A tryptophan lies among the leucines of this site on ribonuclease VapC, in a largely helical, hydrophobic patch with charged residues around it. The binder is a helical minibinder of 64 residues.

Target sequence: MILVDTSVWVDYLRAGDKTLASLLVAASVVSHPFVVGELALGFLRQRSLILQELQALPQAIVATDEEVLRFIDQHRLFGLGIGYVDAHLLASVRLTDHTSLWTRDKRLGEVAQRLGVAAALPRP

Starting binder: GLEDIDLAKMTKEELEELAKTITREEFAKAVELNKKKYPPGPNSEPLALGILYLAVLVEKREQQ

The predicted pose of the binder on its target:
Amino acid sequence: MILVDTSVWVDYLRAGDKTLASLLVAASVVSHPFVVGELALGFLRQRSLILQELQALPQAIVATDEEVLRFIDQHRLFGLGIGYVDAHLLASVRLTDHTSLWTRDKRLGEVAQRLGVAAALPRP
Amino acid sequence: GLEDIDLAKMTKEELEELAKTITREEFAKAVELNKKKYPPGPNSEPLALGILYLAVLVEKREQQ
């Protein structure tokens, strides 16, 4: 299963993406409430449809605030230029069975690789 | 046939009807045919949404 971050969804919803389309066909995509929340703050054509469908996908386990703070401390995720939502996604991937993170953000991608949770996806 | 499936232009109702019977193999093929039919351009966004909507419907059908 692949947890798809906000950066990848933005590109997909605007222009499509072969890899994400293949993952959707294969039922291999996991959503996250905070990714949905970030997308909801942006400009969306067909807003109600997009938000409804993203919420209808399988949802990752959401870590509590306390669990994320412990996770940040344990793995020294501070000072690396990632945000709190990014830390939540990393924690959620570790809590959700057989799941890895796909992001196009360089900083988050480097952290995900360091933690061993980065998705191994073929390049287009 | 699969060539008649238009994931960018079909209505919600048409996609809902399609989702009742389409297999994942047929879905994958329909996506490939639609990508050939619709090169990158004004149909990229509607195609992306059609794929997402159908994928959710097929997942829900399989979960029962």

All structures and outcomes here are computed, and none has been checked by experiment.

The binder's third helix supplies most of the interface, with Leu52 resting against the target's Trp9, Leu24 and Glu53, while its second helix reaches the target's Lys18 and Val25. Each design makes one change to the reference, meaning the best design so far, which is initially the starting binder.

With V56Y, in the third helix, predicted binding is much weaker. The binder's Val56 fits against the target's Glu53 and Leu57, whereas the tyrosine version cannot be placed on the target with confidence. The ring may be too large for the space, though there is no reliable structure to show it.

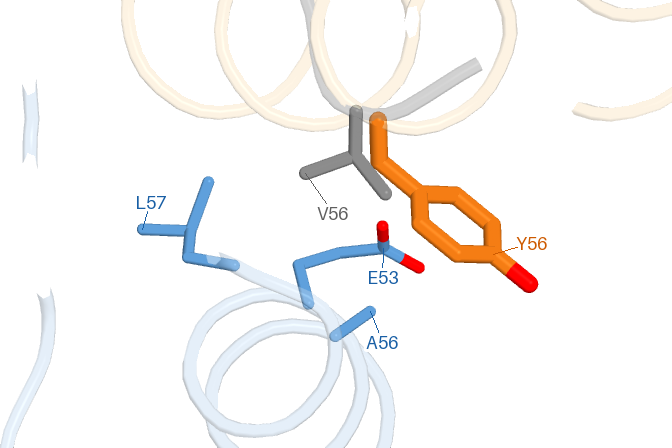
V56Y beside the target's Glu53, Ala56 and Leu57, with the old side chain gray, the new one orange and target residues blue. Here and below, any dashes link polar atoms that lie close in one sampled model; a bond that most other predictions lack is treated as absent in the text.

A48R, earlier in that helix, is expected to hurt badly. Ala48 lies against the target's Tyr12 and hydrogen bonds to it through its own backbone. Arginine keeps both interactions, bonds to the backbone of target residues Tyr12, Leu13 and Arg14, and touches Ala15 and Gly16, while the binder's Ser44 loses contact with Ala15. Burying a large charged group may cost more than those hydrogen bonds repay.

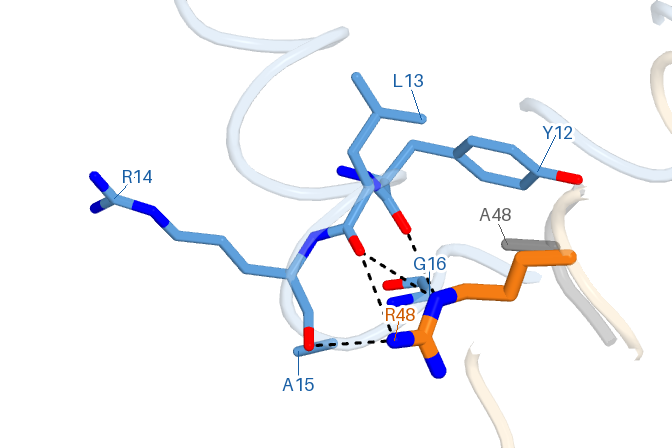
A48R with the target's Tyr12 through Gly16.

Predicted affinity falls sharply with R24S, in the second helix. The binder's Arg24 hydrogen bonds to the backbone of the target's Val25, but serine only grazes that residue and is probably too short to make the bond.

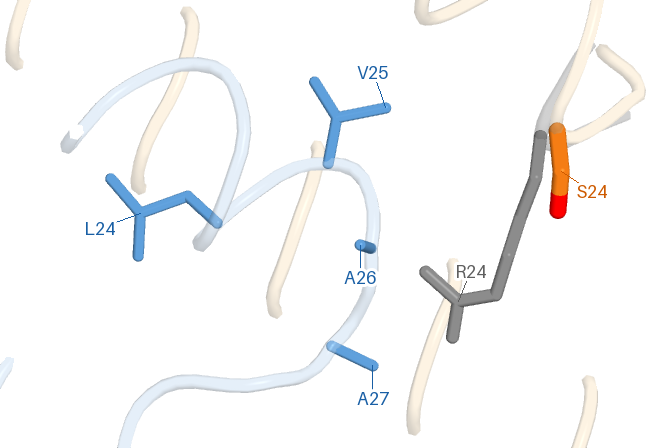
R24S with the target's Leu24 through Ala27.

V56S is predicted to be very harmful. Serine forms a hydrogen bond to the target's Glu53 but gives up valine's packing against Glu53 and Leu57. Taken with the tyrosine result, this suggests that the position needs a compact hydrophobic side chain.

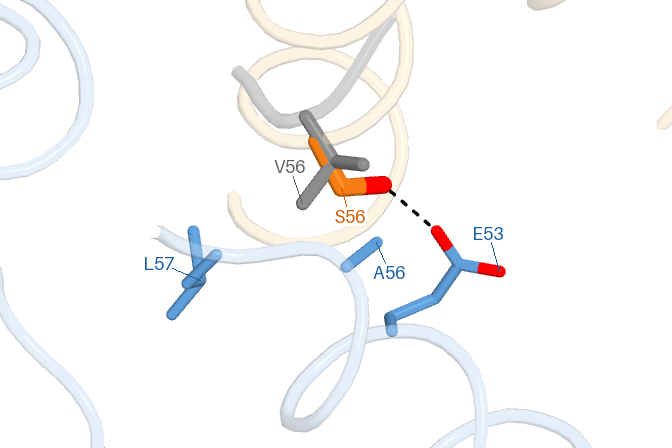
V56S near the target's Glu53, Ala56 and Leu57.

F27W, in the second helix, makes predicted binding far weaker. Both rings rest on the target's Val25, but elsewhere the binder's Tyr53 loses contact with the target's Leu49. The larger indole may disturb how the binder's helices sit together.

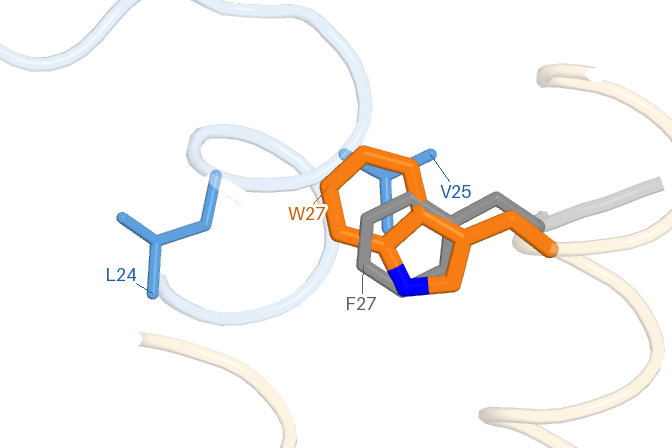
F27W beside the target's Leu24 and Val25.

I51L, in the third helix, leaves predicted affinity about level. Leucine keeps isoleucine's contact with the target's Ala21 and adds Leu24, and the binder's Glu45 now touches the target's Arg14. Either isomer seems to suit this nonpolar surface, and the reference keeps Ile51.

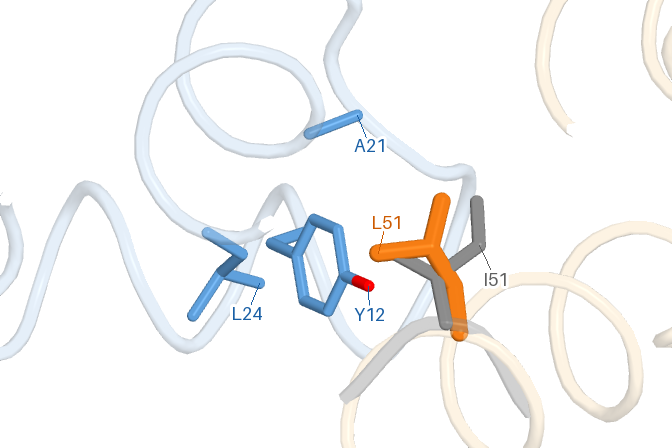
I51L among the target's Tyr12, Ala21 and Leu24.

E45R, at the start of the third helix, brings a large drop in predicted affinity. Glutamate forms a salt bridge with the target's Arg45. The new arginine still touches that residue and bonds to its backbone and that of target Leu13, while the binder's loop gains hydrogen bonds to target Ala15. Replacing an attractive pair with two positive charges plausibly outweighs these additions.

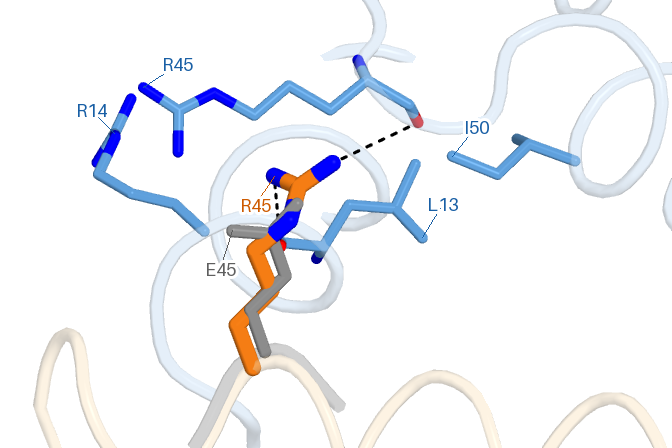
E45R with the target's Leu13, Arg14, Arg45 and Ile50.

F27Y is expected to hurt a great deal. Tyrosine meets the target's Val25 just as phenylalanine does, so the contacts do not explain the loss. One possibility is that the added hydroxyl finds neither room nor a partner.

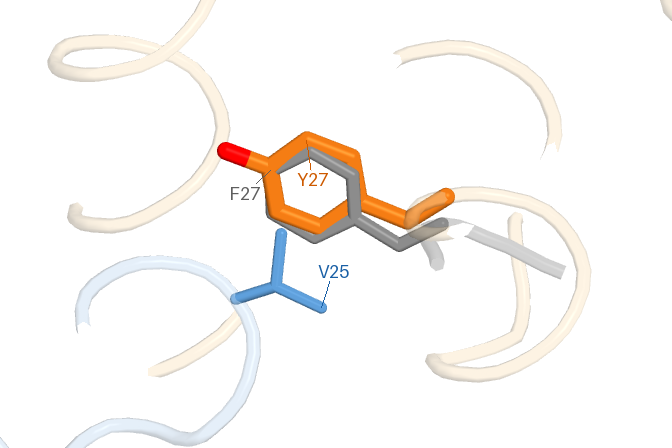
F27Y beside the target's Val25.

For R24W, predicted binding is much weaker. Arginine's hydrogen bond to the backbone of target Val25 gives way to a complex too uncertain to interpret. Like serine, tryptophan presumably cannot stand in for a long, flexible hydrogen bond donor.

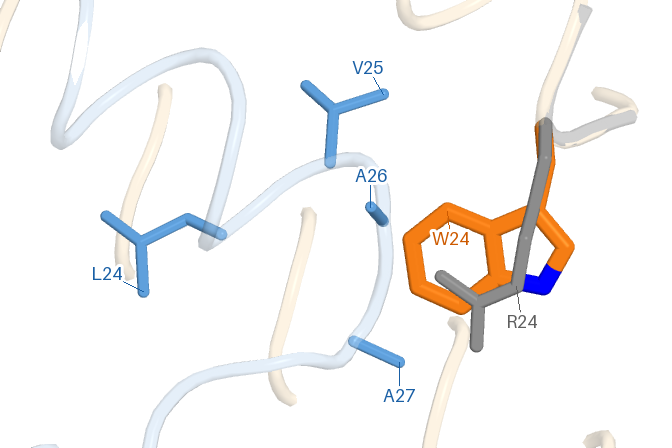
R24W with the target's Leu24 through Ala27.

E45S is predicted to be strongly harmful. It removes the carboxylate that pairs with the target's Arg45, and no dependable binding arrangement emerges. Serine sacrifices both charge and reach, so this design cannot tell us which matters more.

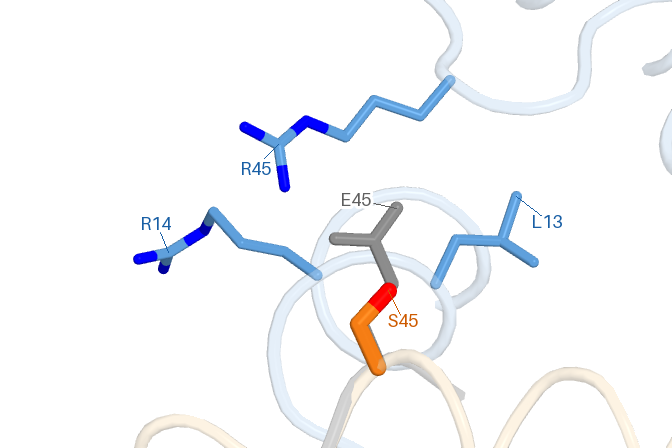
E45S laid onto the earlier design's pose, with the target's Leu13, Arg14 and Arg45.

Predicted affinity rises with Y53R, in the third helix. Tyrosine lies against the target's Leu49 and Glu53. Arginine keeps the packing on Glu53 and adds a salt bridge to it, so matching that acid's charge is the likely benefit. This design becomes the reference, and Y53R is carried forward.

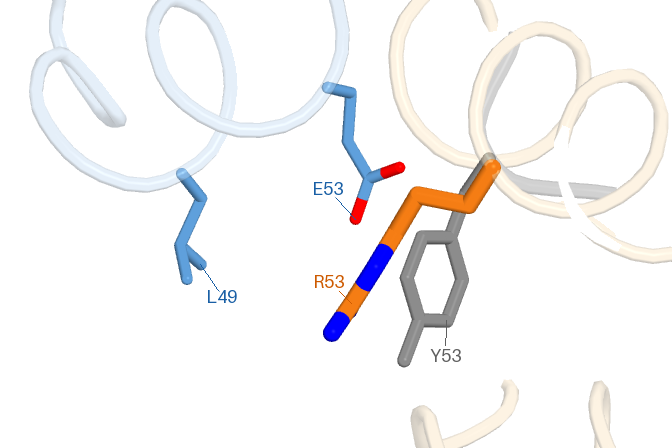
Y53R beside the target's Leu49 and Glu53.

P46I, near the start of the third helix, makes little difference to predicted binding. Proline and isoleucine both merely brush the target's Gln46, which suggests a peripheral position with little at stake. The reference is unchanged.

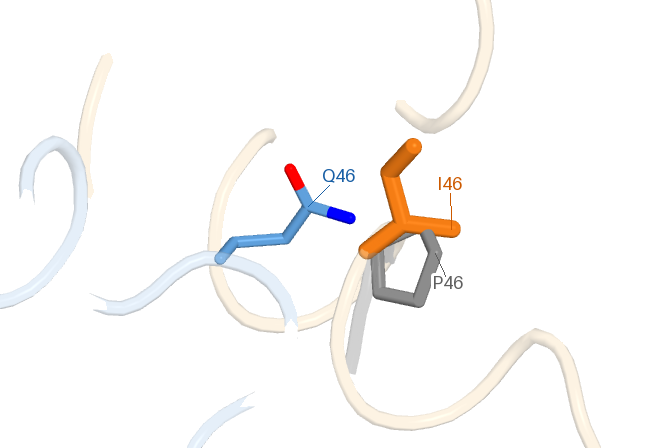
P46I near the target's Gln46.

P46L is predicted to be harmless but no real help. Leucine does settle against the target's Gln46, where proline hardly reaches, but a hydrophobic contact with a polar loop residue is probably worth little. Pro46 stays.

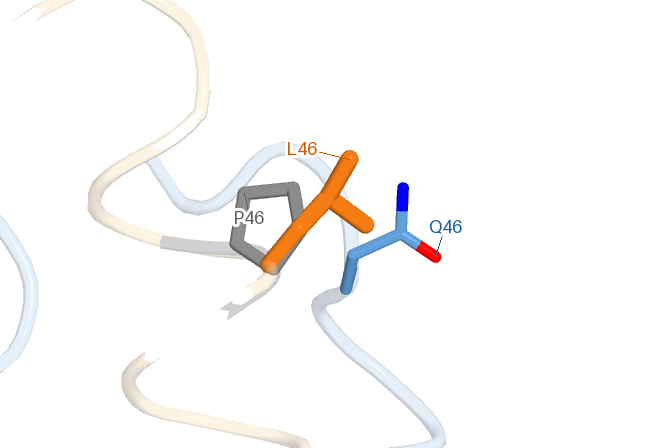
P46L near the target's Gln46.

With K35F, in the second helix, predicted binding is stronger. In the reference, Lys35 only skims the target's Lys18, whereas phenylalanine rests against both Lys18 and Ala21. The ring may help by covering nonpolar surface and removing a positive charge beside another.

The surroundings shift too. The binder's Val31 and Pro40 pick up the target's Val25 and Lys18 respectively, and its Gly41 forms a backbone hydrogen bond with target Ala15. Binder Ser44 stops packing against Ala15, and Glu45 keeps only its salt bridge to target Arg45. The reference now carries both Y53R and K35F.

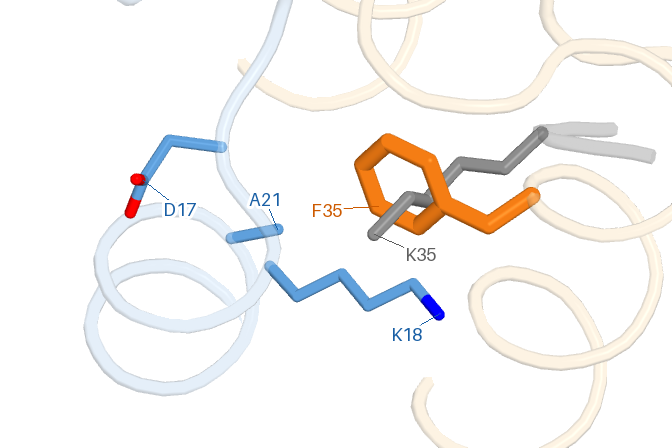
K35F with the target's Asp17, Lys18 and Ala21.

E45M leaves predicted affinity essentially unchanged. Methionine trades the salt bridge for packing against the target's Leu13, Arg45 and Ile50, and the binder's Ser44 again lies against target Ala15. Nonpolar contact apparently compensates for the lost charge pair, but the change is not kept.

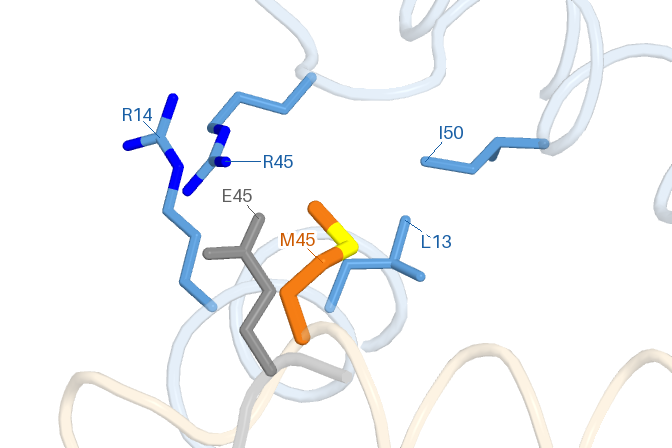
E45M among the target's Leu13, Arg14, Arg45 and Ile50.

F27L is expected neither to help nor to hurt. Leucine preserves the contact with the target's Val25, while the binder's Arg24 and Glu59 gain contacts with target Ala27 and Pro58 respectively. Set beside tryptophan and tyrosine, this suggests a need for a nonpolar side chain no larger than phenylalanine. Phe27 remains.

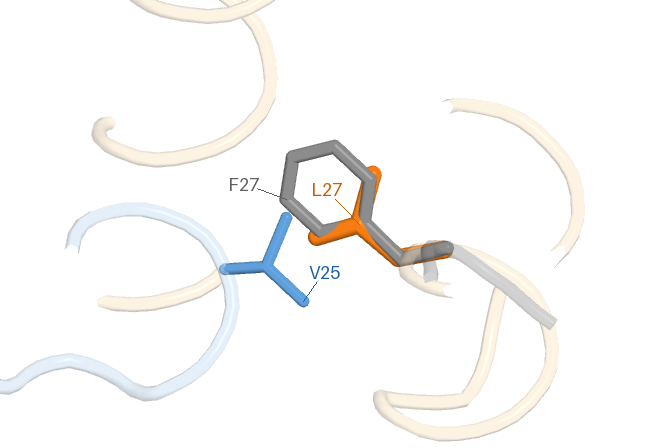
F27L beside the target's Val25.

Predicted binding holds steady with E45Q, which is not adopted. In place of the salt bridge to target Arg45, glutamine touches the target's Arg14 and hydrogen bonds to its backbone. A fairly long side chain without positive charge may be all this position needs, although serine and arginine were tested on an earlier reference, which limits the comparison.

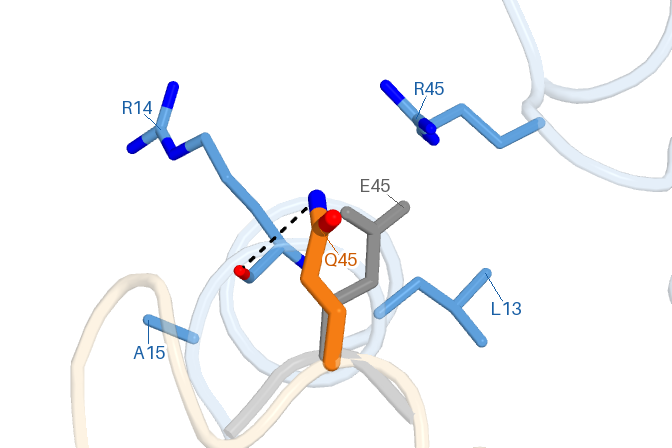
E45Q with the target's Leu13, Arg14, Ala15 and Arg45.

The best design overall combines K35F and Y53R. Its modelled interface is confident, and its predicted binding is much stronger than that of the starting binder.

Final binder: GLEDIDLAKMTKEELEELAKTITREEFAKAVELNFKKYPPGPNSEPLALGILRLAVLVEKREQQ

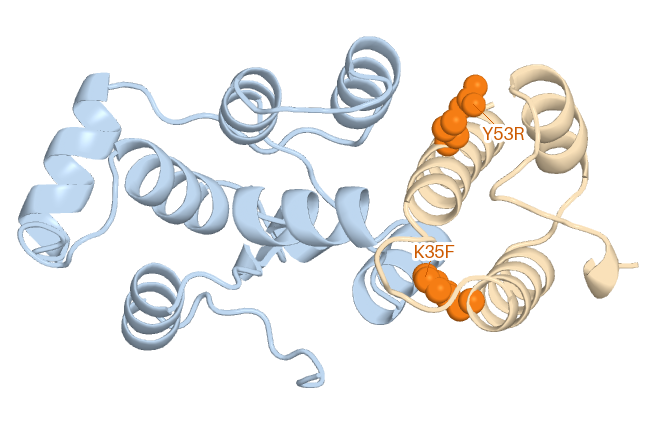
The whole final complex, with the target pale blue, the binder pale orange and the changed side chains, Phe35 and Arg53, as orange spheres.

For this target, the predictions favor a closely fitting hydrophobic face on the binder's third helix. Ala48, Ile51, Leu52, Ala55 and Val56 cover the target's Trp9, Tyr12, Ala21, Leu24 and Leu57, although the roles of Leu52 and Ala55 rest on modelled contacts alone. Binder position 48 appears best kept small, 56 compact and nonpolar, and 51 either isoleucine or leucine. On the second helix, they favor phenylalanine at 35, phenylalanine or leucine at 27, and arginine at 24 to reach the target's backbone.

Around that core, the predictions prefer arginine at binder position 53, facing the target's Glu53, though the final model shows packing there without the earlier salt bridge. Glutamate, methionine and glutamine serve about equally at binder position 45, and 46 is tolerant. The binder changes they argue against are arginine or serine at 45, arginine at 48, tyrosine or serine at 56, larger rings at 27, and serine or tryptophan at 24. Extra hydrogen bonds alone are a poor guide to predicted affinity here when a side chain's size or charge does not suit its surroundings.